Designing a minibinder against an IclR family transcription regulator

The target was an IclR family transcription regulator from Halobacteria.

Target sequence: MTSEHGDGGPRTLKTVSTASRVLDAVREHDEVGASDLAAALDVSKSTAYIHLRTLEENGFLVQRGDTYRLAFKFTVLGEYVRNRSPLYRYGKSEVDDLAEETNQYTHLVTEEDGFGINLYQVRGDTGIDGEYQTDKIQRRDHLHYTASGKAILAYLPRERVEEILDERGLPARTANTVTDAESLFAELERVRERGYAYNDGEEIDGFRAVGAPVRDADGDVLGSLSVSGPASVMQGDRFEEEMPQRVTQSANVIEVNITMDARANQSV

Starting binder sequence: MTLREVERELLRMQPESKSFITKNVAVNAMLWLLGRPEGKAKYEELSPKVPKKARERLERLVAEGERAR

Modelled complex:
């Protein structure tokens, strides 16, 4: 359960790592029994069963007949985590307003562990594919192919961006995805110069987005606010001028509120 | 006026038509009052483009905010 004899860092527990893999598999398969889990993780059926039982006893899984699914404990934990985020507390209403004003999909994204995490989103009324947007809120994304992600990367320290690229790579999603570090850094410089990022078919062919950073009181990026929609709507002045202005203004409102909150906590 | 009251008034300023200049300047005025240098730079760049009545109101609110912080 420990690091082999290496000098590579602190010891970890393999059983905890396996439990994490079990939770991921249950999420991926919606629900799973011991035999299917054993096959998916390449472990014995008894190992799979013991982990499922242990997680169920600790309230992370619920058993339904011969299968297990994720418990509502994750909903409780998720609400706690999300509600502690100043980005969410002050960003939610701006997402709601921006989606209503633009009739486009609007997203609030943070970075954690080199991935983008969608904290909140609202579907616009011109919604082309609601299933796509639902799936997006339930997964982590790479940062380099979304407007939100590039807005975040542009305001992270260069060294941190290099670490993220080393750990997560630059996988292609479309022919337009930026897939090499030098080209990405050039793009991030343009993002810093104009104050917002574009996604022009880089995640999904035919979809465009505009994203702006949201920084905390110290000027460190916390996340991003973005708007996305089909290129048939996101074109011309709407894509090049109107949306950047709307998204940047809304992101700045979030920054004001985050900074006011931090100032209140520092008034002593 | 407290700084919170100044914030409320600045963030309520109405944009004209499709132009967001007045609201954008108001938001950056608030960032400036909160000590963000990018807010000051943006306020100074854009405030001359704001209609006179709105600019005068912005100037009064900034003065109130300066006294409140």
């Amino acid at each position: 359960m420990t690091s082999e004899h290496g000098d590579g860092g602190p010891r970890t527990l393999k059983t905890v790592s396996t439990a994490s893999r079990v939770l991921d598999a249950v999420r991926e398969h919606d629900e799973v029994g011991a035999s299917d889990l054993a096959a998916a993780l390449d472990v014995s059926k008894s190992t799979a069963y013991i982990h499922l039982r242990t997680l169920e006893e600790n309230g992370f899984l619920v058993q339904r007949g011969d299968t297990y699914r994720l418990a509502f404990k994750f909903t409780v934990l998720g609400e706690y985590v999300r509600n502690r985020s100043p980005l969410y507390r002050y960003g939610k209403s701006e997402v709601d307003d921006l989606a209503e004003e633009t009739n486009q999909y609007t997203h609030l994204v943070t970075e954690e562990d080199g991935f983008g995490i969608n904290l909140y989103q609202v579907r616009g009324d011109t919604g082309i594919d609601g299933e796509y947007q639902t799936d997006k809120i339930q997964r982590r994304d790479h940062l380099h192919y979304t407007a939100s992600g590039k807005a975040i990367l542009a305001y992270l320290p260069r060294e941190r961006v290099e670490e993220i690229l080393d750990e997560r790579g630059l996988p292609a999603r479309t022919a337009n995805t930026v897939t090499d570090a030098e080209s990405l850094f050039a793009e991030l410089e343009r993002v810093r110069e104009r104050g917002y990022a574009y996604n022009d078919g880089e995640e999904i062919d035919g979809f465009r987005a505009v994203g702006a950073p949201v920084r905390d009181a110290d000027g460190d990026v916390l996340g991003s606010l973005s708007v996305s929609g089909p290129a048939s709507v996101m074109q011309g002045d709407r894509f090049e001028e109107e949306m950047p202005q709307r998204v940047t203004q809304s992101a700045n409102v979030i920054e004001v509120n985050i900074t006011m909150d931090a100032r209140a906590n520092q008034s002593v | 006026m407290t700084l919170r009251e100044v914030e409320r008034e600045l963030l309520r300023m109405q944009p004209e038509s499709k132009s967001f200049i007045t609201k954008n300047v108001a938001v950056n005025a608030m960032l400036w009052l909160l000590g963000r240098p990018e807010g000051k730079a943006k306020y100074e760049e854009l405030s001359p483009k704001v209609p006179k009545k709105a600019r005068e109101r912005l100037e009064r609110l900034v003065a109130e905010g300066e006294r409140a912080r």

None of these binders was made or assayed; all structures and effects on binding were predicted.

The first design changed R to N at position 36, in a binder loop. R36 had hydrogen-bonded to target T259 and the backbone of target D216, while lying near the like-charged target R215. For predicted binding, the edit was very harmful. The variant could not be placed reliably on the target, which left the cause unclear. The starting binder remained the parent, the best design so far and the basis for further edits.

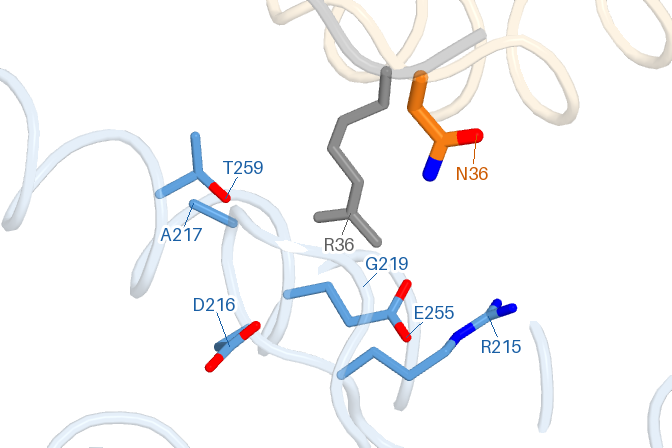
R to N at position 36, with the old side chain gray, the new one orange, and target residues including R215, D216 and T259 blue. Throughout, dashed lines are the polar contacts of just the one model drawn; some don't hold up in repeat predictions, and the text doesn't count them.

The second design changed R to D at position 4, in the binder's first helix, where arginine had rested against target M260. Relative to the parent, it was predicted to bind better, and the edit was kept. D4 only grazed M260, but binder Q14 gained contacts with target Q249 and V253, and binder F20 with target Q245, while some other packing was lost. An acidic side chain may have suited the neighborhood of target R263 better than a basic one.

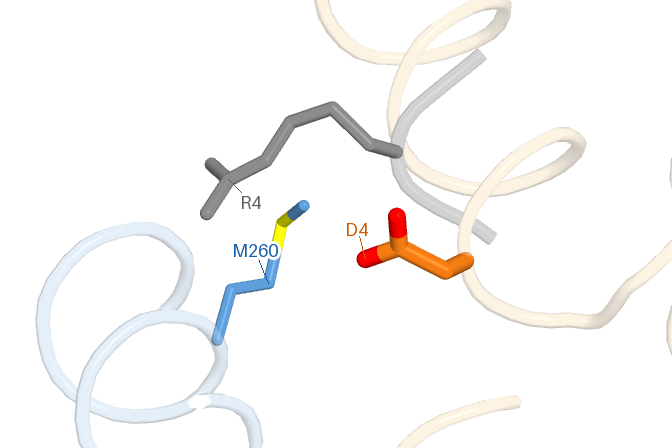
R to D at position 4, beside target M260.

Next came L to A at position 3, where the first-helix leucine had only brushed target R263. This binder underperformed the parent in predicted binding and was set aside. A3 made no lasting contact with the target. The loss of such a marginal contact did little to explain the result.

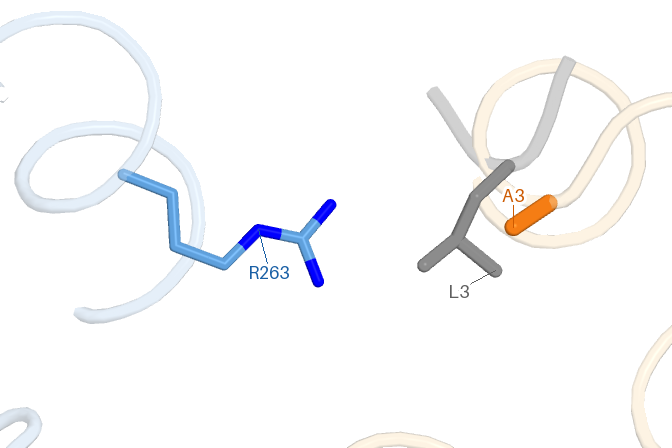
L to A at position 3, near target R263.

The fourth design changed L to I at position 31, in the binder's second helix, where leucine had nestled against target N252 and V256. Carrying this edit, the binder was severely impaired in predicted binding, so leucine stayed. No dependable bound arrangement emerged. Isoleucine matches leucine in size but branches closer to the backbone, suggesting that shape mattered here beyond hydrophobicity.

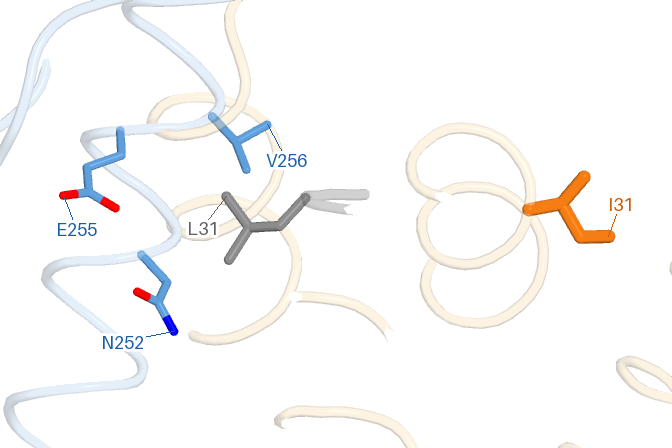
L to I at position 31, overlaid on the parent's pose with target N252, E255 and V256.

The fifth design combined E to I at position 7 with M to A at position 30. Binder E7, in the first helix, had touched target M260, and binder M30, in the second, target V256. Predicted binding improved, and both edits passed into the parent. The new residues kept those partners. Binder D4, L11 and K23 gained packing against target M260, V256 and Q249, respectively, while binder Q14 lost its contacts. Isoleucine plausibly suited the nonpolar methionine better than glutamate had, but neither edit could be credited separately.

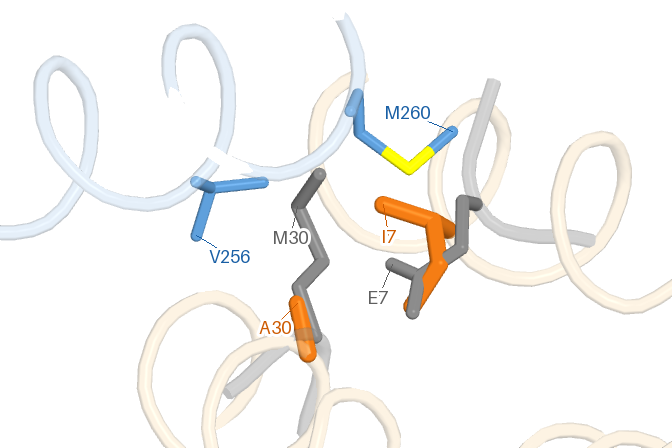
E to I at position 7 and M to A at position 30, with target V256 and M260.

The sixth design paired I to A at position 7 with L to Y at position 31. The isoleucine had lain against target M260, and the leucine against target N252 and V256. For predicted binding, the pair was strongly detrimental, and it was dropped. A7 still reached M260, while Y31 kept the leucine's partners and added hydrogen bonds to target R215 and E255. A smaller nonpolar surface at position 7 or an ill-fitting ring at position 31 might have outweighed those bonds, but the contacts alone did not account for the decline.

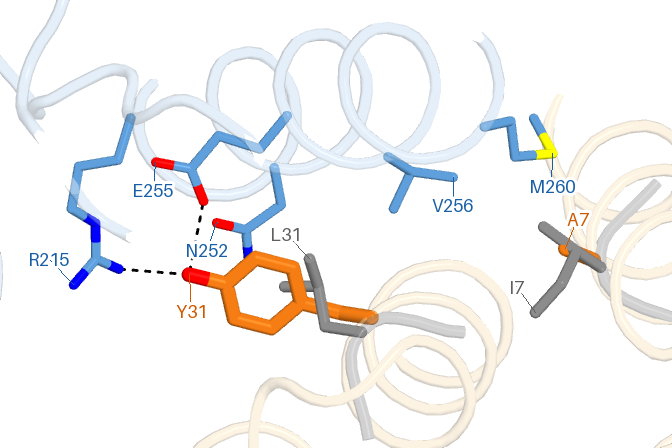
I to A at position 7 and L to Y at position 31, with target R215, N252, E255, V256 and M260.

The seventh design changed D to Y at position 4 and K to R at position 23. In the parent, D4 touched target M260 and formed a salt bridge with target R263, while K23, in the second helix, leaned on target Q249. The design was expected to bind worse than the parent and was not kept. Y4 and R23 preserved the packing, but the salt bridge disappeared, a possible cause of the decline.

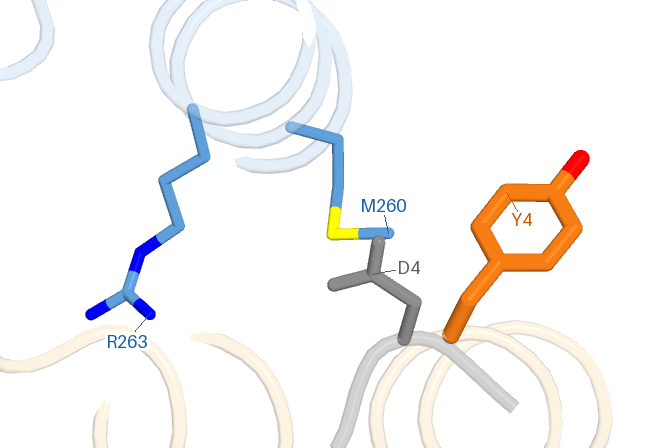
D to Y at position 4, with target M260 and R263.

The eighth design made only the edit of K to R at position 23, again replacing the lysine beside target Q249. This binder was predicted to outbind the parent and replaced it. R23 now formed a salt bridge with target E101, despite lying near the positive target R246. Arginine's longer reach probably allowed this pairing, which had not appeared alongside Y4. The comparison also pointed to the tyrosine edit as the liability in the previous design.

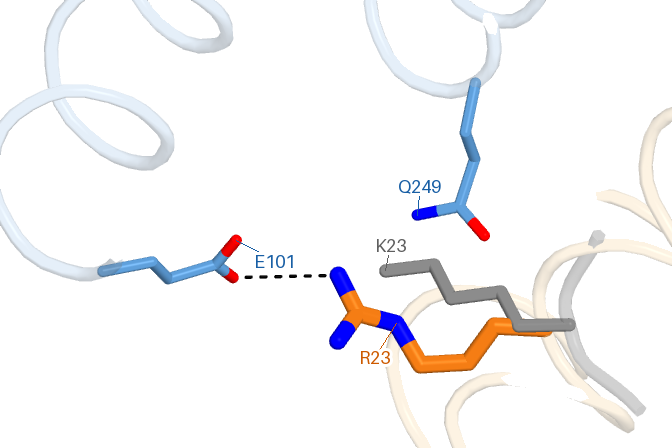
K to R at position 23, with target E101 and Q249.

The ninth design changed L to K at position 31, where leucine still sat against target N252 and V256. With lysine there, the binder was greatly weakened in predicted binding, and the parent stood. Its placement on the target was uncertain. A flexible, charged side chain was presumably a poor substitute for leucine's fit against valine, since shielding a charge from water is costly.

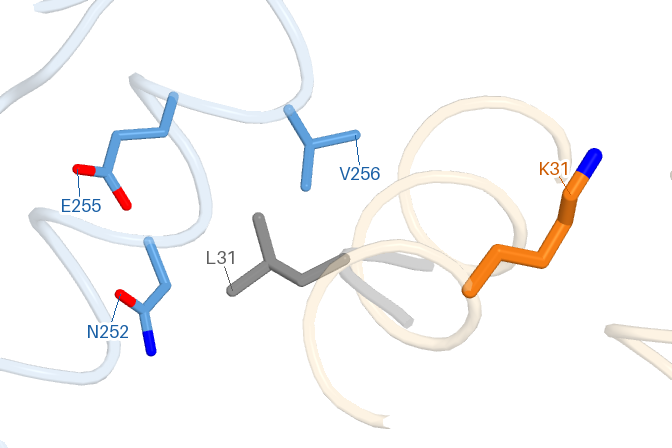
L to K at position 31, overlaid on the parent's pose with target N252, E255 and V256.

The tenth design joined F to E at position 20 with L to V at position 31, both in the second helix. The phenylalanine had spanned target Q245, R246 and Q249, and the leucine target N252 and V256. Predicted binding worsened sharply, and neither edit was retained. No well-defined complex was obtained. Either removing the aromatic ring or shortening the leucine could have undermined the packing, and their effects could not be separated.

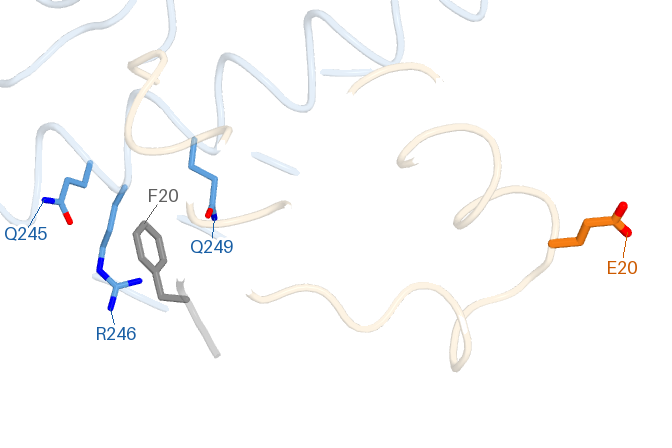
F to E at position 20, overlaid on the parent's pose with target Q245, R246 and Q249.

The next edit was L to A at position 10, a first-helix site without persistent target contact. It was highly damaging to predicted binding and was discarded. A10 also stayed clear of the target, and packing on target Q249 shifted from binder F20 to binder R23. These small changes hardly explained the loss; the leucine may instead have supported the binder's own fold.

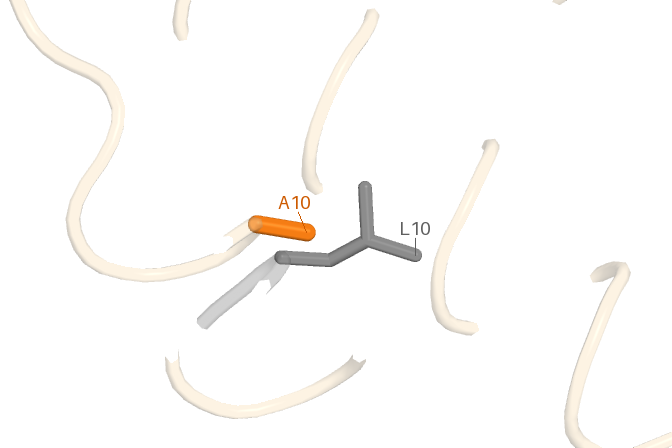
L to A at position 10, with no target residue near enough to be drawn.

The twelfth design changed R to D at position 36. In this parent, the loop arginine formed a salt bridge with target E255 but remained close to target R215. Relative to the parent, the variant was computed to bind better, and it was carried forward. D36 held no stable target contact, but binder L11 gained packing against target N257, and binder Q14 a hydrogen bond to target Q249. A negative charge may have suited the vicinity of R215. Simply removing the positive charge seemed insufficient, because neutral asparagine had fared badly, although in a different parent.

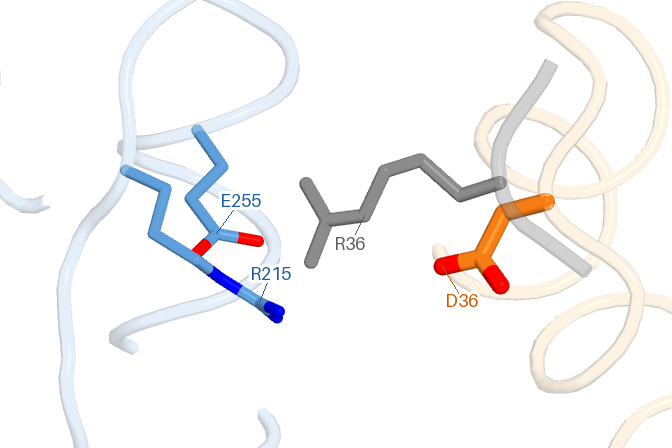
R to D at position 36, with target R215 and E255.

The thirteenth design changed L to F at position 11, where the first-helix leucine had fitted against target V256 and N257. This binder fell far short of the parent in predicted binding, so leucine was retained. It had no trustworthy position on the target. The larger, rigid ring may have crowded a closely packed site.

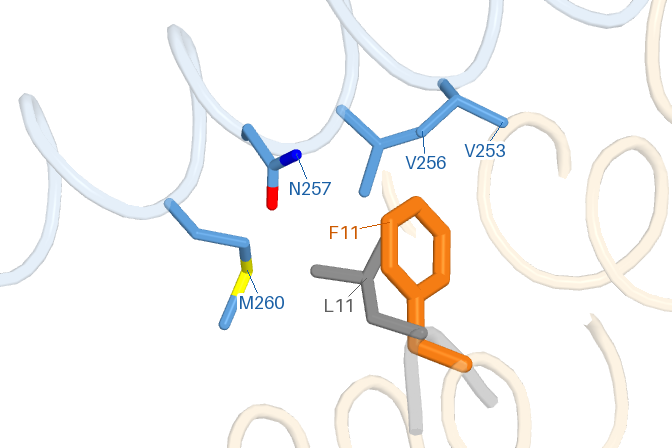
L to F at position 11, with target V253, V256, N257 and M260.

Another design changed N to R at position 28, where the second-helix asparagine had skimmed target N252. Carrying arginine, the binder was markedly impaired in predicted binding and was not pursued. R28 only grazed target T248 and N252. Binder D36 gained a salt bridge to target R215, among other new contacts, but binder R8, L11 and Q14 lost contacts with target M260, N257 and Q249, respectively. The long side chain may have shifted the binder at the first helix's expense.

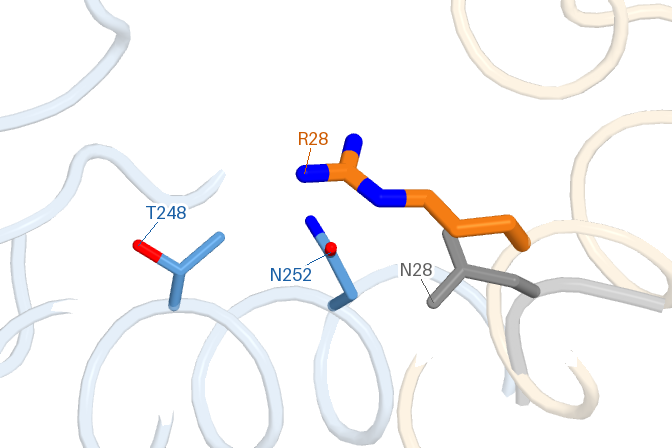
N to R at position 28, with target T248 and N252.

The fifteenth design changed F to P at position 20, replacing the ring that covered target Q245, R246 and Q249. Predicted binding worsened greatly, and the parent was kept. P20 scarcely reached Q249, and binder L11 and Q14 also lost contacts. The missing aromatic surface was a likely cause, and proline, which lacks a backbone amide hydrogen, may also have disturbed the helix.

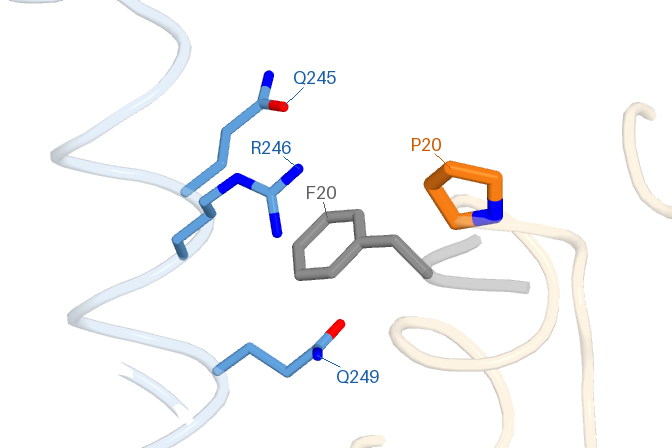
F to P at position 20, with target Q245, R246 and Q249.

The best design overall was the twelfth, which differed from the start by carrying D4, I7, R23, A30 and D36. It was predicted to bind far better than the starting binder, with a confidently modelled interface.

Final binder sequence: MTLDEVIRELLRMQPESKSFITRNVAVNAALWLLGDPEGKAKYEELSPKVPKKARERLERLVAEGERAR

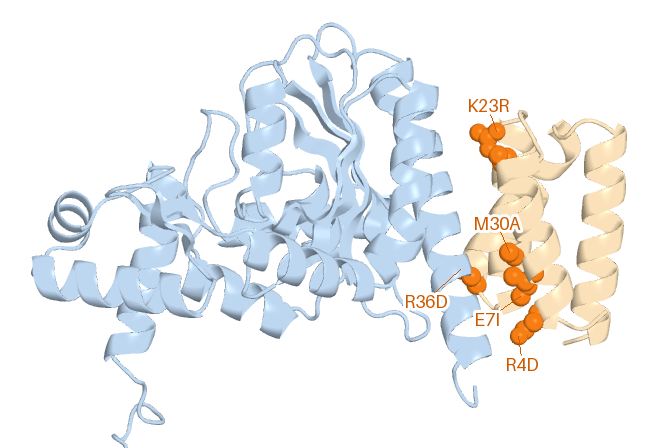
The final complex, with the target pale blue, the binder pale orange, and side chains that differ from the start as orange spheres.

The predictions favored a binder that laid well-fitted nonpolar side chains along the target's helical surface from Q245 to R263. Binder L11 and L31 met target V256, alongside binder A30 and L34, while binder V27 covered target N252 and V253. Binder F20 supplied a broad ring against target Q245, R246 and Q249, and binder I7, favored jointly with A30, met target M260. Around this core, the preferred charges complemented the target: aspartate at position 4 for target R263, arginine at position 23 for target E101, and aspartate at position 36, perhaps because of target R215.

The predictions disfavored replacing leucine at position 31, enlarging it to phenylalanine at position 11, giving up the ring at position 20, and placing tyrosine at position 4 or arginine at position 28. They also favored leucine over alanine at positions 3 and 10, even though those binder residues had little or no contact with the target.